Designing a nanobody against ribosomal protein eS4

A lysine sits in a loop, among acidic and hydrophobic neighbours, on our target: small ribosomal subunit protein eS4 from the TACK group of archaea. Nothing here has been measured, and every structure and outcome comes from a computer prediction.

Target sequence: MGSMGSSRHMKRSAAPSFWKIPRKLGQFVVKPSPGPHPISESYSLAILLRDVLKVVKNMREARYVINSGKILVDGVVRMDKKFPVGLMDVIHIPSMNKFYRMLPSKKAMLFPKEIDSESAKLKLCKVKSKNKVKSNKFSYGLHDGRTILSKEDLGLNVGDSVLITIPEGKLVDKVKLEKGSLVLFLKGKHIGKIGTVNDLVKGTFSTEKSAEVYVEGETVRVPLRVLLVVGKDKPLLPVEVGE

Starting nanobody: QVQLVESGGGLVQPGGSLRLSCAASGSDFSEYDMGWYRQAPGKQRELVAHIFSGGSTDYADSVKGRFTISRDNAKNTVYLQMNSLKPEDTAVYYCNEDLSVTYRGRRYIFPLNDSWGQGTQVTVSS

Folding the sequences together gives this model.
Amino acid sequence: MGSMGSSRHMKRSAAPSFWKIPRKLGQFVVKPSPGPHPISESYSLAILLRDVLKVVKNMREARYVINSGKILVDGVVRMDKKFPVGLMDVIHIPSMNKFYRMLPSKKAMLFPKEIDSESAKLKLCKVKSKNKVKSNKFSYGLHDGRTILSKEDLGLNVGDSVLITIPEGKLVDKVKLEKGSLVLFLKGKHIGKIGTVNDLVKGTFSTEKSAEVYVEGETVRVPLRVLLVVGKDKPLLPVEVGE
Amino acid sequence: QVQLVESGGGLVQPGGSLRLSCAASGSDFSEYDMGWYRQAPGKQRELVAHIFSGGSTDYADSVKGRFTISRDNAKNTVYLQMNSLKPEDTAVYYCNEDLSVTYRGRRYIFPLNDSWGQGTQVTVSS
């Protein structure tokens, strides 16, 4: 049953409806569609609502809520139950007045941490590509598939981070991957923790670039691909799930 | 899509005054933040003044005390009263709907629309 149920009379109190629905769920049924996040690093929107956030009882209710335009991802209403939700994405459920950011943690590779409405207007993104395009413009590809097009060289390289507004994509700030930078671990033993870069190690033909990072009382050497630069003196956004 | 038309520019001597107007089309004008921007030859466009939907204002340091932004929601119009004009104020002036974001007590203001009108030329020369 893919059609909308009794959506016309839900307007009185959408939040209480979600509140009363049991959160125990069955097996994953819906795969995320191809999109800006890799399938292995994302949830489908429907699975996120049912299995991770547990704000709907079953897949029928997940489809109903999504198709009714009740869910925003990065400030945009998404009506695709298979929409891929990944790192740093913001989920907004207006009926519950709740905002969540998808962050790495030991609890789950991506955990929906509740955030306040101020931080929900901003997103920290990793630069994945930099190209010089026509007429001296620069194109910066972000980890979530967005593109920043600029007439000026922003001084950014692959592995640096940008702070943008969502949904608009306006550049608010940037932070370089360098000695002294704060980095968030996206995978591995220290997933979800913030460390400080002590040194950057250039890659070779046979080895990828890496960083020496001080985290949780020890120094580790990890590939740059498992790090997200989050600030210098302090993170630009709250990016730790916590205990 | 909001359509914006700037007017009121002209040639004026230093110390003079001009009043710019920005006529907006569309409904819900009273809900929008609005801004005045300027672009001098060879320079990047910069925010000059911002007025929130609630009526509060913000100004670039270079124009504080000399320029006043105001709005008339009944006429869907934003004004920029420019007094004590200096040669450095010479530029094409544009209006736009603004996006404002507050985070950790700091306010960030951006032009919402990527496309700009024709603007209105202000020239301050002796």
């Amino acid at each position: 049953m893919g059609s909308m149920g009794s959506s016309r009379h839900m307007k009185r109190s959408a939040a209480p409806s979600f509140w009363k629905i049991p959160r125990k769920l069955g097996q994953f049924v819906v795969k995320p569609s191809p999109g800006p996040h890799p399938i292995s690093e994302s949830y489908s929107l429907a699975i996120l609502l049912r299995d991770v956030l547990k704000v709907v009882k079953n897949m029928r209710e997940a489809r109903y809520v999504i198709n009714s335009g009740k869910i925003l991802v990065d400030g945009v209403v998404r009506m695709d139950k298979k929409f891929p939700v990944g790192l740093m994405d913001v989920i907004h459920i207006p009926s519950m007045n709740k905002f969540y950011r998808m962050l790495p943690s030991k609890k789950a590779m991506l955990f929906p941490k509740e955030i306040d409405s101020e931080s929900a207007k901003l997103k920290l993104c990793k630069v994945k590509s930099k190209n010089k395009v026509k007429s001296n413009k620069f194109s910066y590809g972000l980890h979530d598939g967005r593109t920043i097009l600029s007439k000026e060289d922003l001084g950014l390289n692959v592995g640096d981070s940008v702070l943008i507004t969502i949904p608009e994509g306006k550049l608010v700030d940037k932070v370089k991957l360098e000695k002294g930078s704060l980095v968030l671990f996206l995978k591995g033993k220290h997933i979800g923790k913030i460390g400080t870069v002590n040194d950057l190690v250039k890659g070779t033909f046979s080895t990828e670039k890496s960083a020496e990072v001080y985290v949780e009382g020890e120094t580790v050497r990890v590939p740059l691909r498992v790090l997200l630069v989050v600030g210098k003196d302090k993170p630009l956004l709250p990016v730790e799930v916590g205990e | 899509q909001v359509q914006l038309v700037e007017s009121g520019g002209g040639l004026v001597q230093p110390g003079g005054s001009l009043r710019l107007s920005c006529a907006a089309s569309g409904s819900d004008f009273s809900e929008y933040d609005m801004g005045w921007y300027r672009q001098a030859p060879g320079k990047q466009r910069e925010l000059v003044a911002h007025i929130f939907s609630g009526g509060s204002t913000d100004y670039a340091d270079s124009v504080k005390g000399r320029f006043t932004i105001s709005r008339d929601n009944a006429k869907n119009t934003v004004y920029l009263q420019m007094n004590s004009l200096k040669p450095e104020d010479t530029a094409v002036y544009y209006c736009n709907e603004d996006l404002s974001v507050t985070y950790r007590g700091r306010r960030y203001i951006f032009p919402l629309n990527d496309s700009w009108g024709q603007g209105t030329q202000v020239t301050v020369s002796s």

Residues are numbered sequentially along each chain, without an antibody numbering scheme. Every replacement is made in the best nanobody so far, called the parent sequence. The starting nanobody cannot be placed reliably on the target, so its contacts are unknown.

1. What happens with glutamate in place of Tyr103, in the binder's CDR3 loop? Computed binding goes down. An aromatic ring gives way to a negative charge, but neither complex is certain enough to show why that matters.

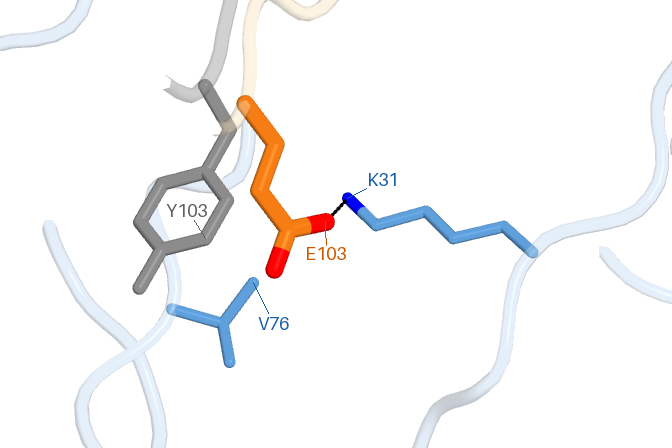
Glutamate (new, orange) in place of Tyr103 (old, gray), overlaid near target Lys31 and Val76 (blue). Throughout, dashed lines are the polar contacts of just the one model drawn; the text follows the consensus of the predictions, so the two can differ.

2. How does lysine in place of Arg104, the next CDR3 residue, fare? The design is predicted to bind more weakly. Its placement stays uncertain, though the result suggests that positive charge alone cannot stand in for arginine.

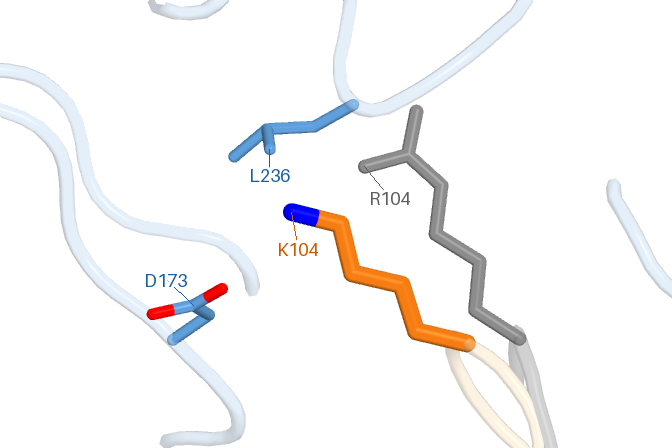
Lysine in place of Arg104, with target Asp173 and Leu236.

3. What about hydrophobic isoleucine in place of Arg104? This is expected to reduce affinity as well. No dependable contacts emerge to explain it.

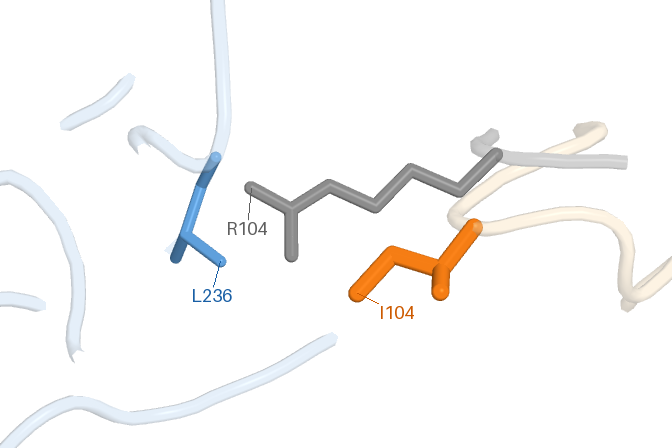
Isoleucine in place of Arg104, with target Leu236.

4. What does proline in place of Tyr103 do? Computed binding goes down, and the complex remains unresolved. Proline restricts the backbone, but loss of the aromatic ring, shared with design 1, may be the simpler explanation.

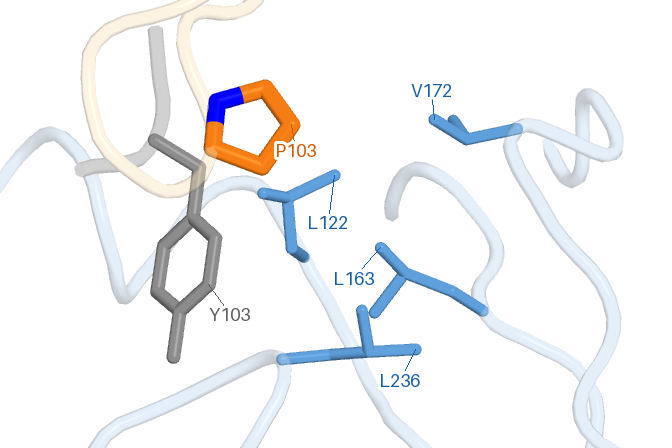
Proline in place of Tyr103, with target Leu122, Leu163, Val172 and Leu236.

5. Does glutamate in place of Asp98, also in CDR3, make a difference? Weaker binding is predicted. The side chain keeps its charge and gains one carbon, but without a trustworthy complex the cause is unclear.

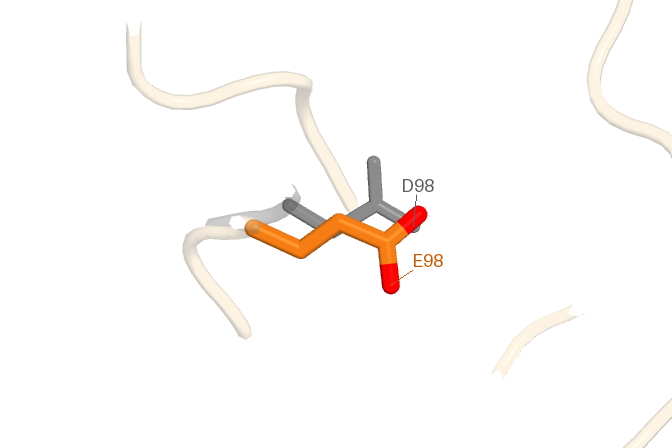
Glutamate in place of Asp98, with no target residue near enough to draw.

6. How does isoleucine in place of Leu99, one step along CDR3, compare? Computed binding goes up, and this design becomes the parent sequence. The nanobody now has a defined position, with Ile99 against target Glu168 and Lys170. Branching closer to the backbone may help the loop adopt a shape that fits there.

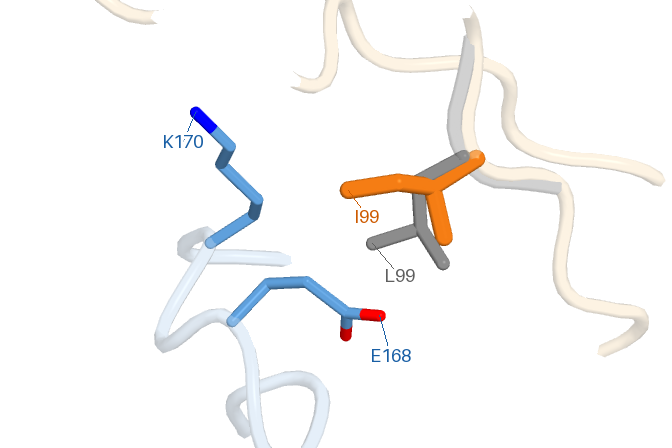
Isoleucine in place of Leu99, with target Glu168 and Lys170.

7. Binder Arg104 now lies near another positive charge, target Lys234, so what follows from neutral glutamine in place of Arg104? The replacement is expected to reduce affinity, and the placement becomes uncertain. Taken with the lysine and isoleucine results, this suggests that arginine's long reach and guanidinium group outweigh any repulsion.

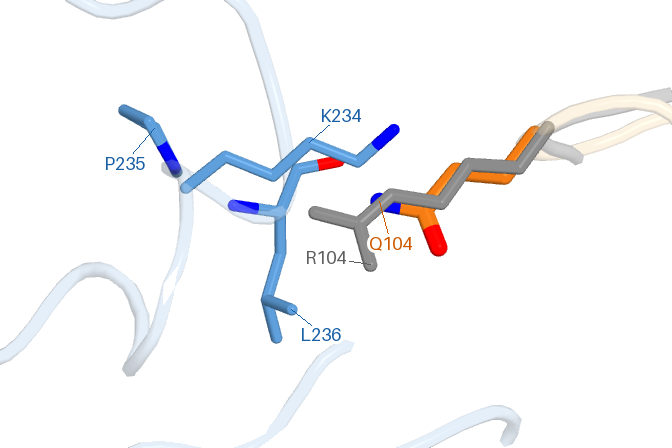
Glutamine in place of Arg104, with target Lys234, Pro235 and Leu236.

8. What comes of leucine in place of Ser100, a CDR3 residue with no consistent target contact? Computed binding goes down sharply, and no reliable arrangement is found. Lost contacts do not explain this; perhaps the loop's shape needs a small or polar residue here.

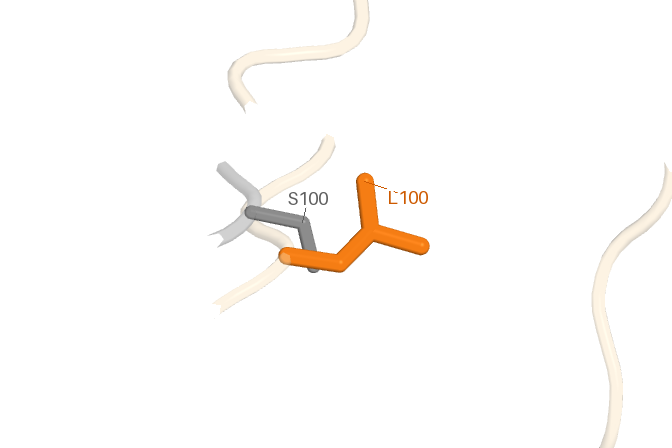
Leucine in place of Ser100, with no target residue near enough to draw.

9. Binder Ser53, in CDR2, has no regular partner, Arg104 is near target Lys234, and Phe110, in CDR3, rests against target Lys170 and Val172. What happens with aspartate in place of Ser53, asparagine in place of Arg104 and leucine in place of Phe110? The design is predicted to bind more weakly and cannot be positioned with confidence. No single replacement can be blamed, although every earlier departure from Arg104 also fares poorly.

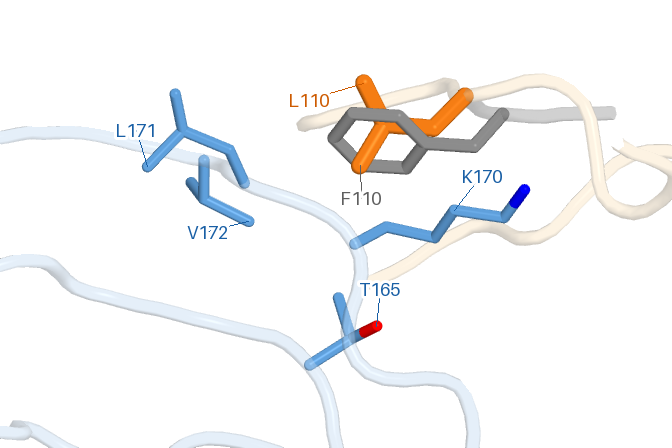
Leucine in place of Phe110, with target Thr165, Lys170, Leu171 and Val172.

10. What about just tyrosine in place of Phe110, the ring lying against target Lys170 and Val172? Computed binding goes down, leaving the binding geometry in doubt. The added hydroxyl may be hard to accommodate in that space.

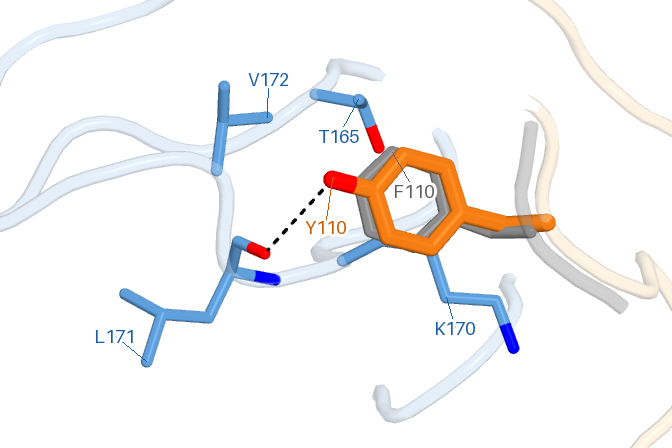
Tyrosine in place of Phe110, with target Thr165, Lys170, Leu171 and Val172.

11. Binder Tyr103 nestles among target Leu122, Leu163, Val172, Asp173 and Leu236. What does arginine in place of Tyr103 do? The design is predicted to bind far more weakly, with no dependable placement. Despite the aspartate, this patch is mostly hydrophobic and probably prefers an aromatic ring, consistent with the glutamate and proline results.

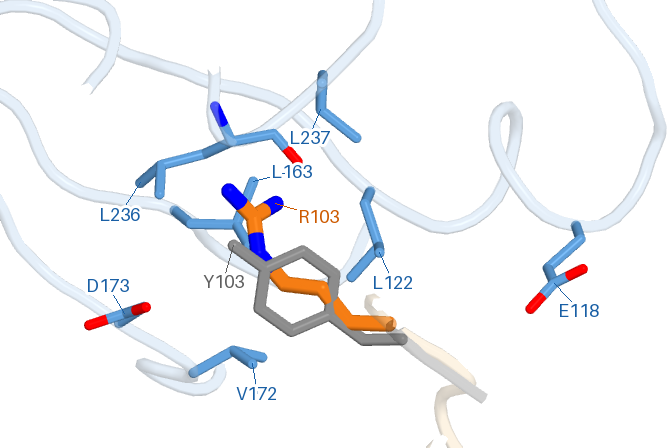
Arginine in place of Tyr103, with target residues including Leu122, Leu163, Val172, Asp173 and Leu236.

12. Binder Tyr108, in CDR3, leans on target Val172. What does arginine in place of Tyr108 do? It is expected to enhance affinity, and it joins Ile99 in the parent sequence. The nanobody shifts, and Arg108 hydrogen-bonds to the backbone of target Val172. Even a hydrophobic residue has a polar backbone, which a long, flexible donor may reach more easily than tyrosine can.

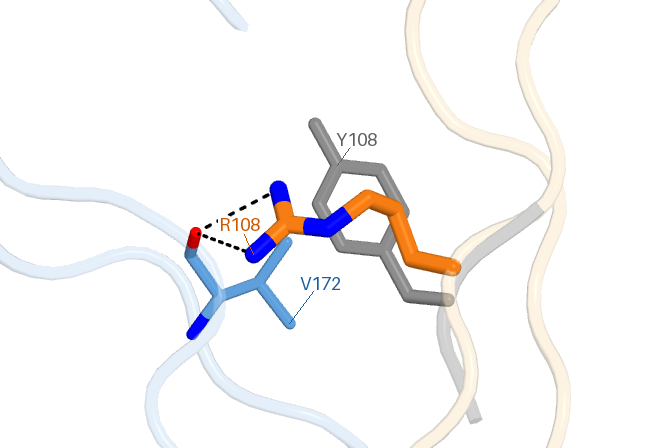
Arginine in place of Tyr108, with target Val172.

13. What is the effect of lysine in place of Glu31, a CDR1 residue that only grazes target Pro22? Computed binding is essentially unchanged, so the parent sequence stays. The lysine finds no lasting partner, which probably explains why reversing the charge matters so little.

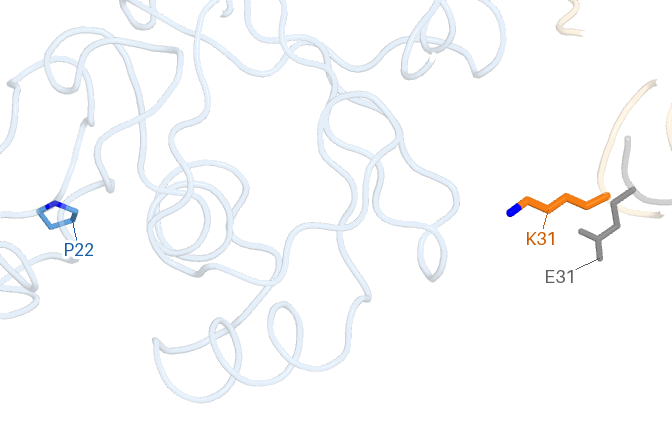
Lysine in place of Glu31, with target Pro22.

14. Binder Glu31 brushes target Pro22, Phe110 lies against target Lys170 and Val172, and Pro111 makes a backbone hydrogen bond to that lysine. What happens with lysine in place of Glu31, valine in place of Phe110 and asparagine in place of Pro111? The design is predicted to bind more tightly, and all three replacements enter the parent sequence. Val110 contacts target Lys170, which Asn111 only skims, while binder Lys31 lightly touches target Pro167 and Glu168. As the nanobody shifts, its Tyr32 gains packing and a hydrogen bond with target Glu168, and Ile99 trades target Lys170 for Thr165. Binder Val101 loses contact with target Lys121, and Arg104 loses a hydrogen bond to the backbone of target Lys234. The gain may come from this repositioning. Lys31 does little alone, but the individual contributions here cannot be separated.

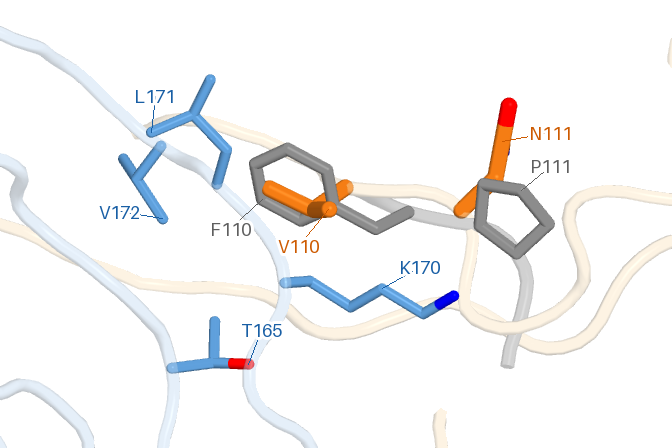
Valine in place of Phe110 and asparagine in place of Pro111, with target Thr165, Lys170, Leu171 and Val172.

15. In this setting, what follows from tyrosine in place of Arg108, which hydrogen-bonds to the backbone of target Val172? Computed binding goes down, and arginine stays. The tyrosine settles against target Leu122, Leu163 and Val172. Binder Gln44 gains a hydrogen bond to target Glu152, while Ile99 and Val101 regain target Lys170 and Lys121, respectively. However, binder Tyr32 loses its hold on target Glu168, and Ile99 leaves target Thr165. The added contacts apparently do not repay the loss of arginine's hydrogen bond and the arrangement that accompanies it.

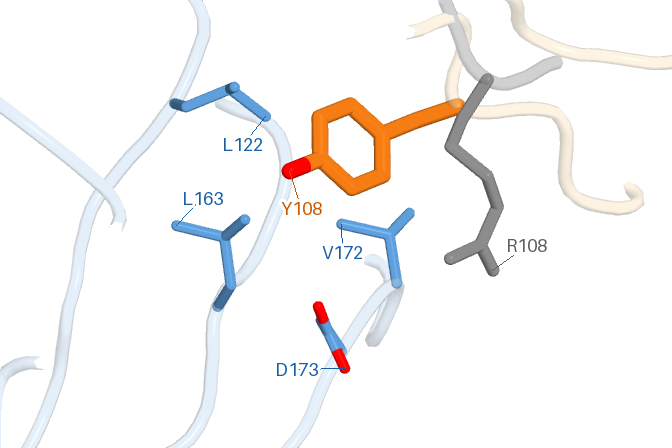
Tyrosine in place of Arg108, with target Leu122, Leu163, Val172 and Asp173.

The best overall is design 14, carrying Lys31, Ile99, Arg108, Val110 and Asn111. It is predicted to bind far more tightly than the starting nanobody, though its interface is modelled with only moderate confidence.

Final sequence: QVQLVESGGGLVQPGGSLRLSCAASGSDFSKYDMGWYRQAPGKQRELVAHIFSGGSTDYADSVKGRFTISRDNAKNTVYLQMNSLKPEDTAVYYCNEDISVTYRGRRRIVNLNDSWGQGTQVTVSS

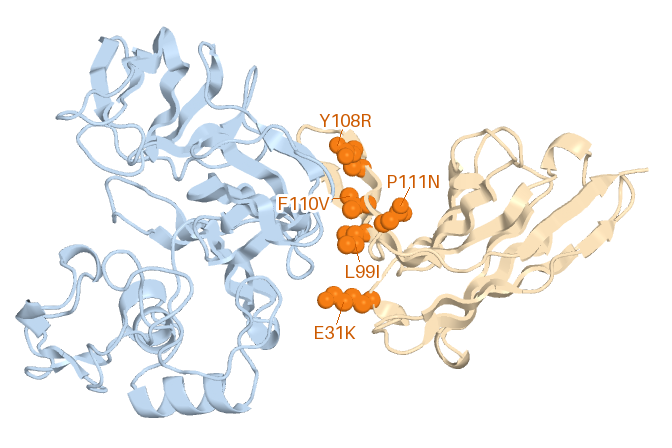
The final complex, with the target pale blue, the binder pale orange and side chains that differ from the start as orange spheres.

The predictions favor an interface carried mainly by CDR3. Binder position 103 suits tyrosine, whose ring meets target Leu122, Leu163, Val172 and Leu236 and which hydrogen-bonds to target Asp173, with binder Val101 covering more of that hydrophobic patch. Arginine is preferred at 104, where it forms a salt bridge with target Asp233, and at 108, where it reaches the backbone of target Val172.

Around target Glu168 and Lys170, the favored binder combines packing from Ile99, Val110 and Leu112 with a Tyr32 hydrogen bond to the glutamate and an Asp114 salt bridge to the lysine. Of these five residues, only Ile99 is tested alone. Serine is preferred at binder position 100, where it ends up making a backbone hydrogen bond to target Lys121. In the binder, the predictions argue against charge or proline at 103, giving up either arginine, leucine at 100, tyrosine at 110 and, in the starting sequence at least, glutamate at 98.